Target, GD13993 from the melanogaster subgroup: MPTFEEIVEKAKNFKNLPSKEEFLEFYGYYKQATVGDCNIEEPEDEEKKARYNAWKSKAGLTAEDAKAYYIEVYKKYAPQYE

Starting antibody Fv, numbered sequentially along each chain: VH: QVQLQQSGAEVKKPGESLKISCKGSGYSFTRYDIGWVRQMPGKGLEWMGIILLPIDTARYSPSFQGQVTISADKSISTAYMQWSSLKASDTAMYYCARRNFRSRGRRRGETRPSGYIWGQGTMVTVSS VL: DIQMTQSPSTLSASVGDRVTITCRASQSIDSRLAWYQQKPGKAPKLLIYQASTLESGVPSRFSGSESGTEFTLTISSLQPDDFATYYCQQYYSLSGTFGQGTKLEIK

This is the structural model for those sequences.
């Protein structure tokens, strides 16, 4: 089974950009895995607010859980973008 | 209060199908995973697999891969375990469980995992 | 998966004894370890979480400790109600694996 770090690199090399919704799913678990619970204040910008909400919604997951979820999100979308 | 209510005991014959249920209440069902644990008579606790409800994905212990199907119906806050063809060796108590998260000290918003919240169990008996 | 090795499998003791049960994790688990007590026909009951934090309502004679990947459940003075089977569980990963169990029997 590839490591989280290997999967992150693979996702960066997708042949096509994921949709906004798909990106946010990756983003939320990535931030929870690498930083932990959301530690910024809610931004006013709508684009930044979407990222904030995606990250904040993962609060309480351990780094290992967030990594596991990220890998499962990758598996869900990998057939479309490899 | 978080609760997991499991379906009633089952008595089945080998070769029959079965679907048992685990209904979650007192929390936002789709935000949390639901795990399944088997306990064969007189034996220990075995982790079988988990449904990751936020992303609609099931994962299985290697020992149980291909042996059972874990699923959920989010509209009724219910997770399931299903066998297509029961064997006598499937005789066991089956628990569903969810990780329990608790606040650390008095700080608002801090939560940490703290073991499992368990359903009451479903006894499945398979005999010819 | 993270493997939990629990010992002993059976322990005979008398009321008043101090007893110790151990679990070893196959890797570091960031103190994400629970101890459960189970009596026949019942779901496991949480005694200790985060390796050493006593669950509300659990008698203070129960305690947990850790050193590296080794975890210990101690009952300081065994009572009649304590004869049961005990399990450790790691909940560090999504695959919350269990030790093999320790049956604590009256001598």

All structures and binding outcomes were computed, not measured.

## Variant 1

VH Ile55 to Val was paired with VH Arg99 to Lys. In CDR-H2, Ile55 had packed against target Tyr29, Tyr69, Glu72 and Val73; in CDR-H3, Arg99 had formed a salt bridge with target Asp65. The variant was inferior to the start by the score. Lys99 kept the bridge, but the shorter Val55 no longer reached Val73, the likelier cost.

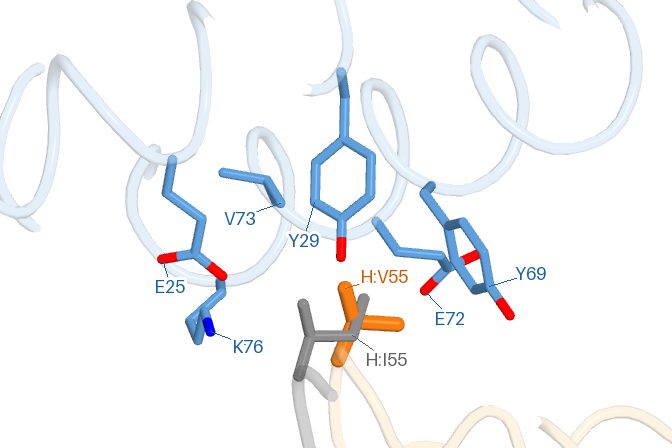
VH Ile55 to Val near target Tyr29, Tyr69, Glu72 and Val73, with the old side chain gray, the new orange and target residues blue. Dashes in these pictures mark polar contacts in a single prediction; the discussion ignores those that don't recur across predictions.

## Variant 2

VH Leu52, which lay against target Tyr69 and Glu72, became Phe, and VH Ile55 became Gly. The modelled interface deteriorated sharply. No reliable binding pose emerged; crowding by the ring or loss of the isoleucine's packing could have been responsible.

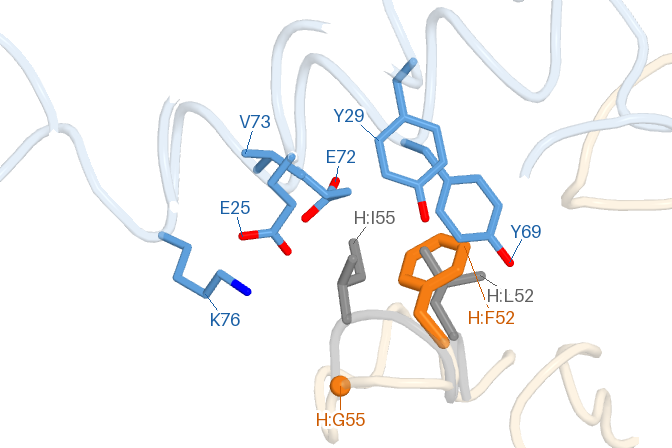
VH Leu52 to Phe and Ile55 to Gly, overlaid on the earlier pose near target Tyr29, Tyr69 and Glu72.

## Variant 3

VH Leu52 to Lys came with VH Pro113 to Thr, replacing a CDR-H3 proline that touched target Thr62. This pair scored far below the start. The antibody could not be placed with confidence. Lysine may have suited the packing site poorly, or the loop may have needed proline's rigidity.

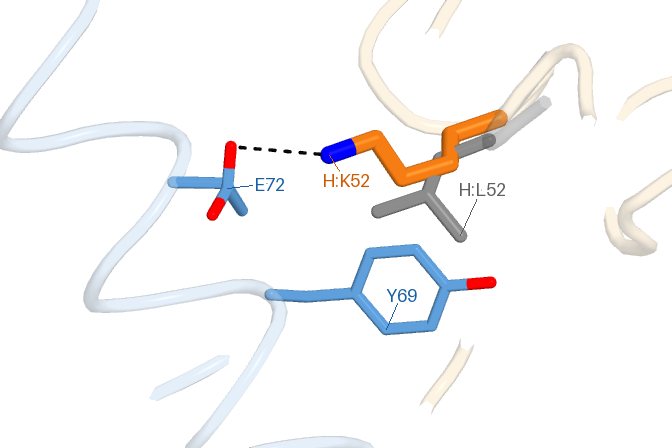
VH Leu52 to Lys beside target Tyr69 and Glu72.

## Variant 4

VH Gly105, a CDR-H3 residue with no stable target contact, was mutated to Arg. The modelled interface improved, making this the current lead. Arg105 made no lasting contact either, but VH Phe101 now packed against target Leu61, while VH Arg102 met target Gly60 and hydrogen-bonded to the Ala59 backbone. Replacing a flexible glycine may have steadied the loop.

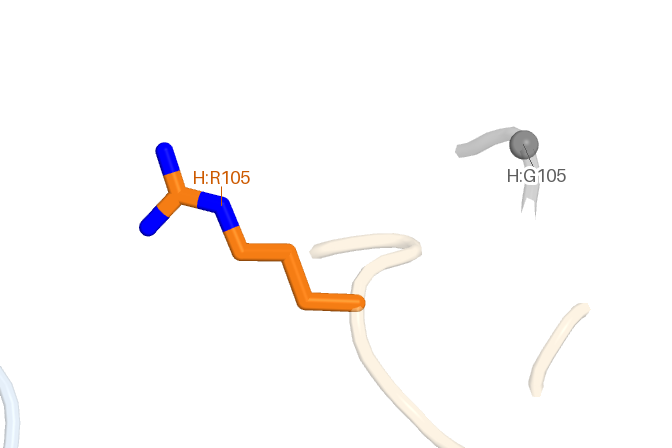
VH Gly105 to Arg, with the old binder overlaid on the new pose and no target residue near enough to draw.

## Variant 5

The mutations were VH Thr57 to Val and VH Phe101 to Arg. Thr57, in CDR-H2, had grazed target Lys76; Phe101 had rested on target Leu61, Asp65 and Tyr69. Superior by the score, the variant became the current lead.

The pose shifted. Arg101 hydrogen-bonded to the backbone of target Ser57 and Ala59 and packed against Gly60 and Leu61. VH Arg102 traded its Ala59 and Leu61 contacts for a salt bridge to target Asp37 and a backbone-to-backbone hydrogen bond with Gly60. Val57 only brushed target Glu72 and Lys76. A closer fit along the target loop plausibly helped, though neither mutation was tested alone.

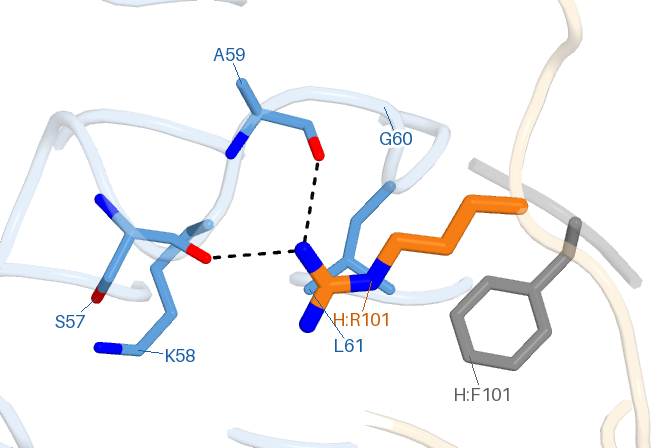
VH Phe101 to Arg near target Ser57, Ala59, Gly60 and Leu61, with the old binder overlaid on the new pose.

## Variant 6

VH Pro54, a CDR-H2 contact for target Tyr69, became Ser, while VH Arg101, lying along the target loop, became Asp. The result was far inferior by the score. In a shifted pose, Ser54 hydrogen-bonded to target Tyr29, but Asp101 found no steady partner. VH Ile55 left target Tyr69, and VH Arg102 lost its bonds to target Asp37 and Gly60. A short carboxylate probably suited the loop's backbone carbonyls poorly, and losing proline may have loosened CDR-H2.

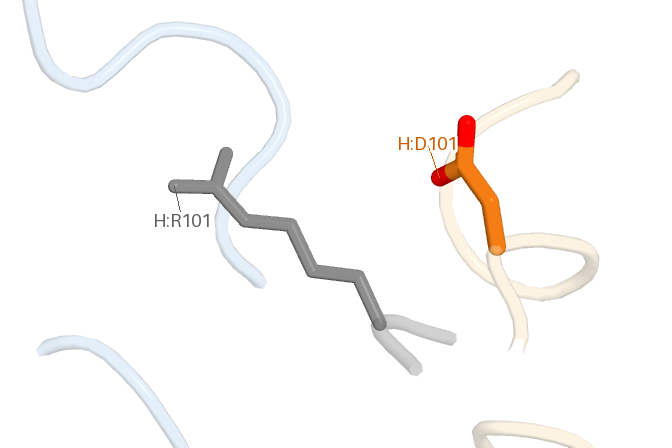
VH Arg101 to Asp, with the old binder overlaid on the new pose and no target residue within drawing range.

## Variant 7

Tryptophan replaced both VH Arg99, the partner of target Asp65, and VH Arg104, which skimmed target Asp37 and Ala59. A steep deterioration of the modelled interface followed, with no dependable pose. Adding bulk and removing positive charge near two aspartates could both have hurt.

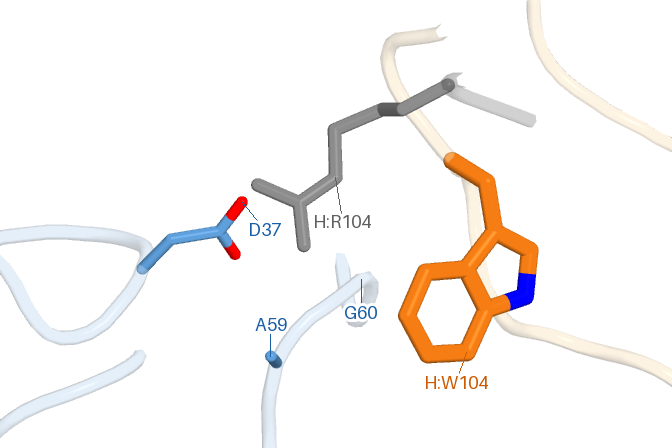
VH Arg104 to Trp near target Asp37, Ala59 and Gly60.

## Variant 8

VH Asp33 to Ala was combined with VL Tyr92 to Phe. In CDR-H1, Asp33 had packed against and hydrogen-bonded to target Tyr69; in CDR-L3, Tyr92 had leaned on target Glu64. The modelled interface improved, and both mutations entered the current lead. Phe92 kept its packing, while Ala33 scarcely reached Tyr69. Shedding a carboxylate near an acidic helix may have outweighed the lost hydrogen bond.

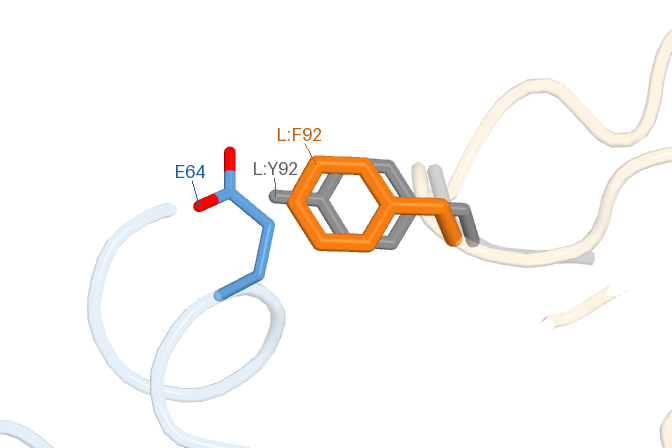
VL Tyr92 to Phe beside target Glu64.

## Variant 9

VH Arg99 to Asp and VH Arg101 to Pro replaced the residues bonded to target Asp65 and the Ser57 and Ala59 backbone, respectively. By the score, the variant was greatly inferior. The pose moved: Asp99 had no stable contact, Pro101 settled against target Leu61 and Asp65, and VH Arg102 lost its bonds to target Asp37 and Gly60. Repulsion from Asp65 was a likely cause, as was proline reshaping the loop.

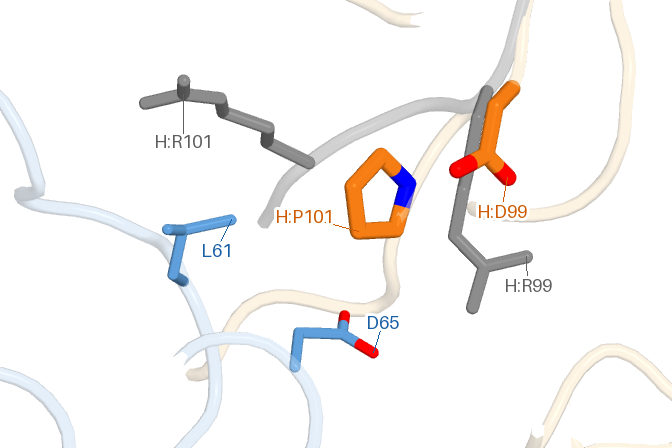
VH Arg99 to Asp and Arg101 to Pro near target Leu61 and Asp65, with the old binder overlaid on the new pose.

## Variant 10

VL Phe92, packed against target Glu64, was returned to Tyr. The score was essentially unchanged, so the current lead stayed. Tyr92 made the same contact, suggesting that variant 8 owed its gain mainly to VH Ala33.

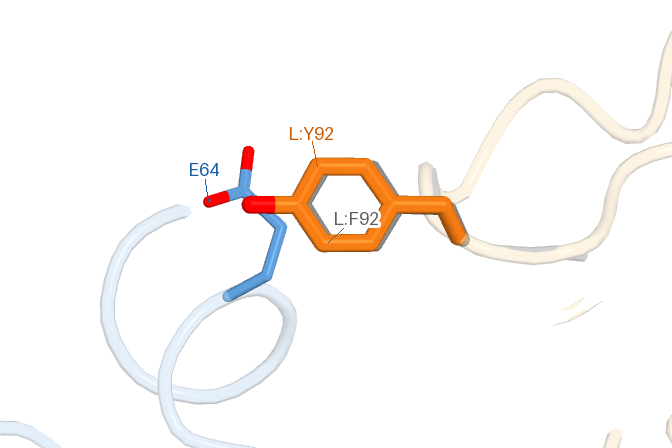
VL Phe92 to Tyr beside target Glu64.

## Variant 11

VH Arg101 to Lys, at the target's Ser57 to Leu61 stretch, accompanied VL Phe92 to Tyr, at target Glu64. The modelled interface held level, and neither was adopted. Lys101 kept the Gly60 and Leu61 packing without the backbone hydrogen bonds, while Tyr92 hydrogen-bonded to Glu64. A long, positive side chain at VH 101 appeared sufficient.

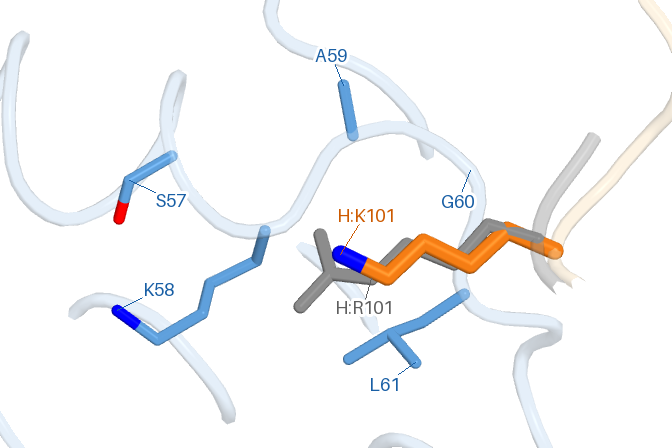
VH Arg101 to Lys near target Ser57, Ala59, Gly60 and Leu61.

## Variant 12

VH Arg99, bridged to target Asp65, was mutated to Lys alone. The variant scored about the same as the current lead and was not kept. The salt bridge survived, and VL Leu94 also touched Asp65. Either positive residue seemed to serve, pointing to VH Val55 as the liability in variant 1, albeit in a different background.

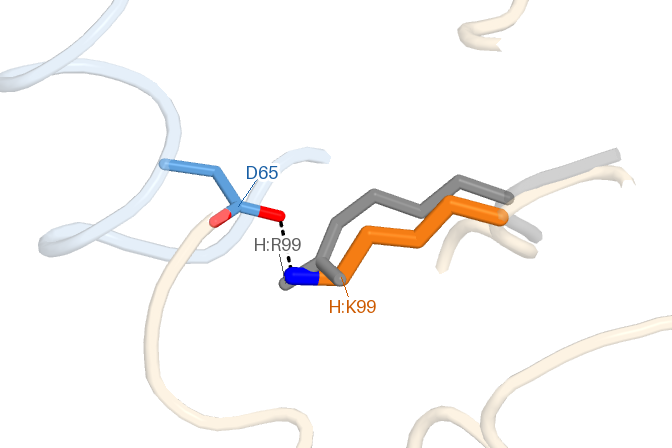
VH Arg99 to Lys beside target Asp65.

## Variant 13

VH Val57, which packed against target Glu72 in the current lead, became Asp. The modelled interface deteriorated severely. The new carboxylate sat close to that of Glu72, making repulsion the probable cause.

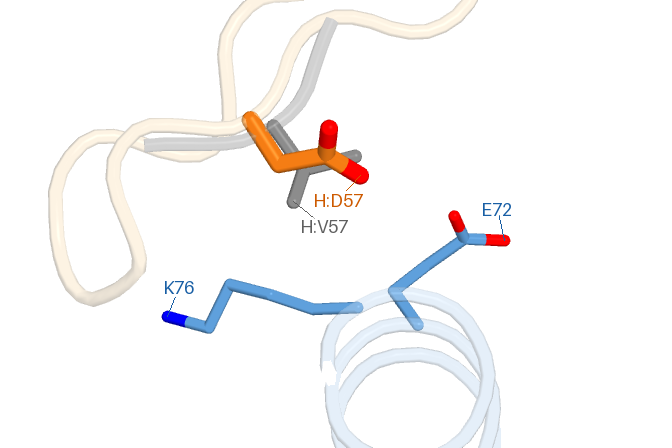
VH Val57 to Asp near target Glu72 and Lys76.

## Variant 14

VL Phe92 to Trp enlarged the ring resting on target Glu64. The score showed no real difference, and Phe was retained. Trp92 still packed on Glu64, and VH Arg101 added a hydrogen bond to the target Lys58 backbone. The site apparently had room for a larger ring without rewarding it.

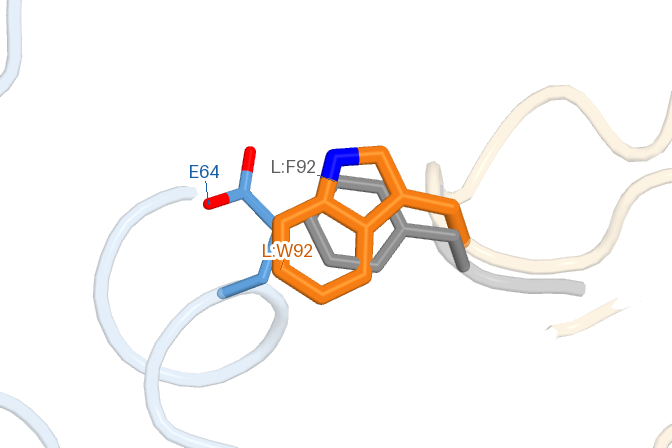
VL Phe92 to Trp beside target Glu64.

## Variant 15

VH Arg102, which engaged target Asp37 and Gly60, became Leu, and VL Phe92, on target Glu64, became Asn. The modelled interface neither improved nor deteriorated appreciably, leaving the current lead in place. Leu102 lost the salt bridge but kept the Gly60 backbone bond and packed against target Gly60 and Thr62. Asn92 only grazed target Glu64 and Asp65. Neither the bridge nor the ring seemed essential.

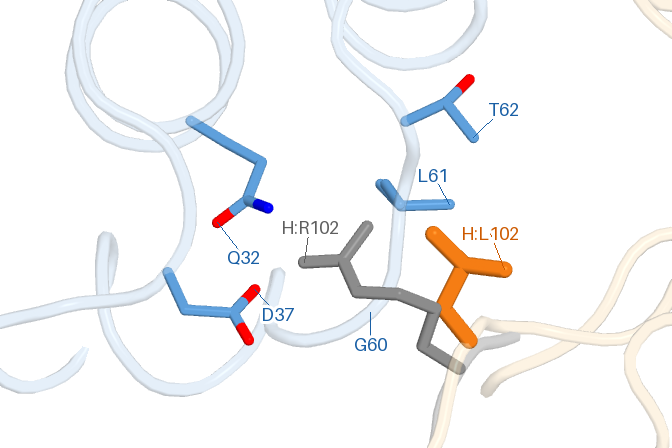
VH Arg102 to Leu near target Asp37, Gly60 and Thr62.

## Best design

Variant 8 was the best overall, far superior to the start by the score, with a confidently predicted interface. It carried VH Asp33 to Ala, Thr57 to Val, Phe101 to Arg and Gly105 to Arg, plus VL Tyr92 to Phe.

Final sequence: VH: QVQLQQSGAEVKKPGESLKISCKGSGYSFTRYAIGWVRQMPGKGLEWMGIILLPIDVARYSPSFQGQVTISADKSISTAYMQWSSLKASDTAMYYCARRNRRSRRRRRGETRPSGYIWGQGTMVTVSS VL: DIQMTQSPSTLSASVGDRVTITCRASQSIDSRLAWYQQKPGKAPKLLIYQASTLESGVPSRFSGSESGTEFTLTISSLQPDDFATYYCQQYFSLSGTFGQGTKLEIK

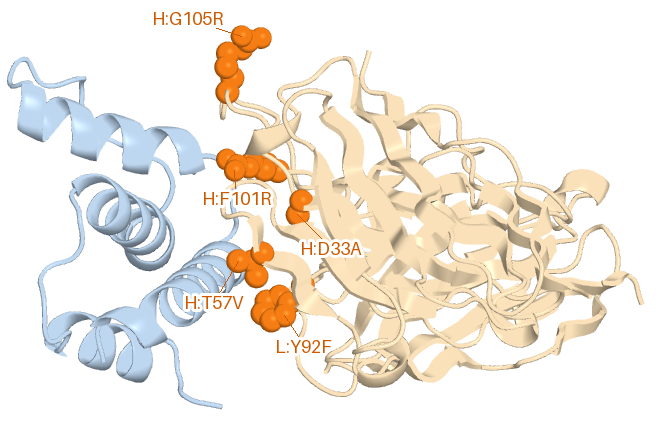
The final complex, with the target pale blue, the binder pale orange and side chains differing from the start as orange spheres.

## What the predictions favored

The predictions favored nonpolar packing by VH Leu52, Pro54, Ile55 and Val57 on the target patch around Tyr29, Tyr69, Glu72 and Val73, with VH Arg59 bridging to Glu72 and Ala in place of Asp at VH 33. In CDR-H3, they favored Arg or Lys at VH 99 for target Asp65, a long positive residue at VH 101 along target Gly60 and Leu61, a backbone bond from VH 102 to Gly60, and Arg over Gly at VH 105. VL Arg32 and Leu94 contacted target Thr62 and Ala68, while VL 92 tolerated varied side chains.

The clearest thing to avoid was negative charge at VH 57. Acidic residues at VH 99 or 101, shortening VH Ile55, Phe or Lys at VH 52, and Trp at VH 99 or 104 were also disfavored, though only in paired mutations.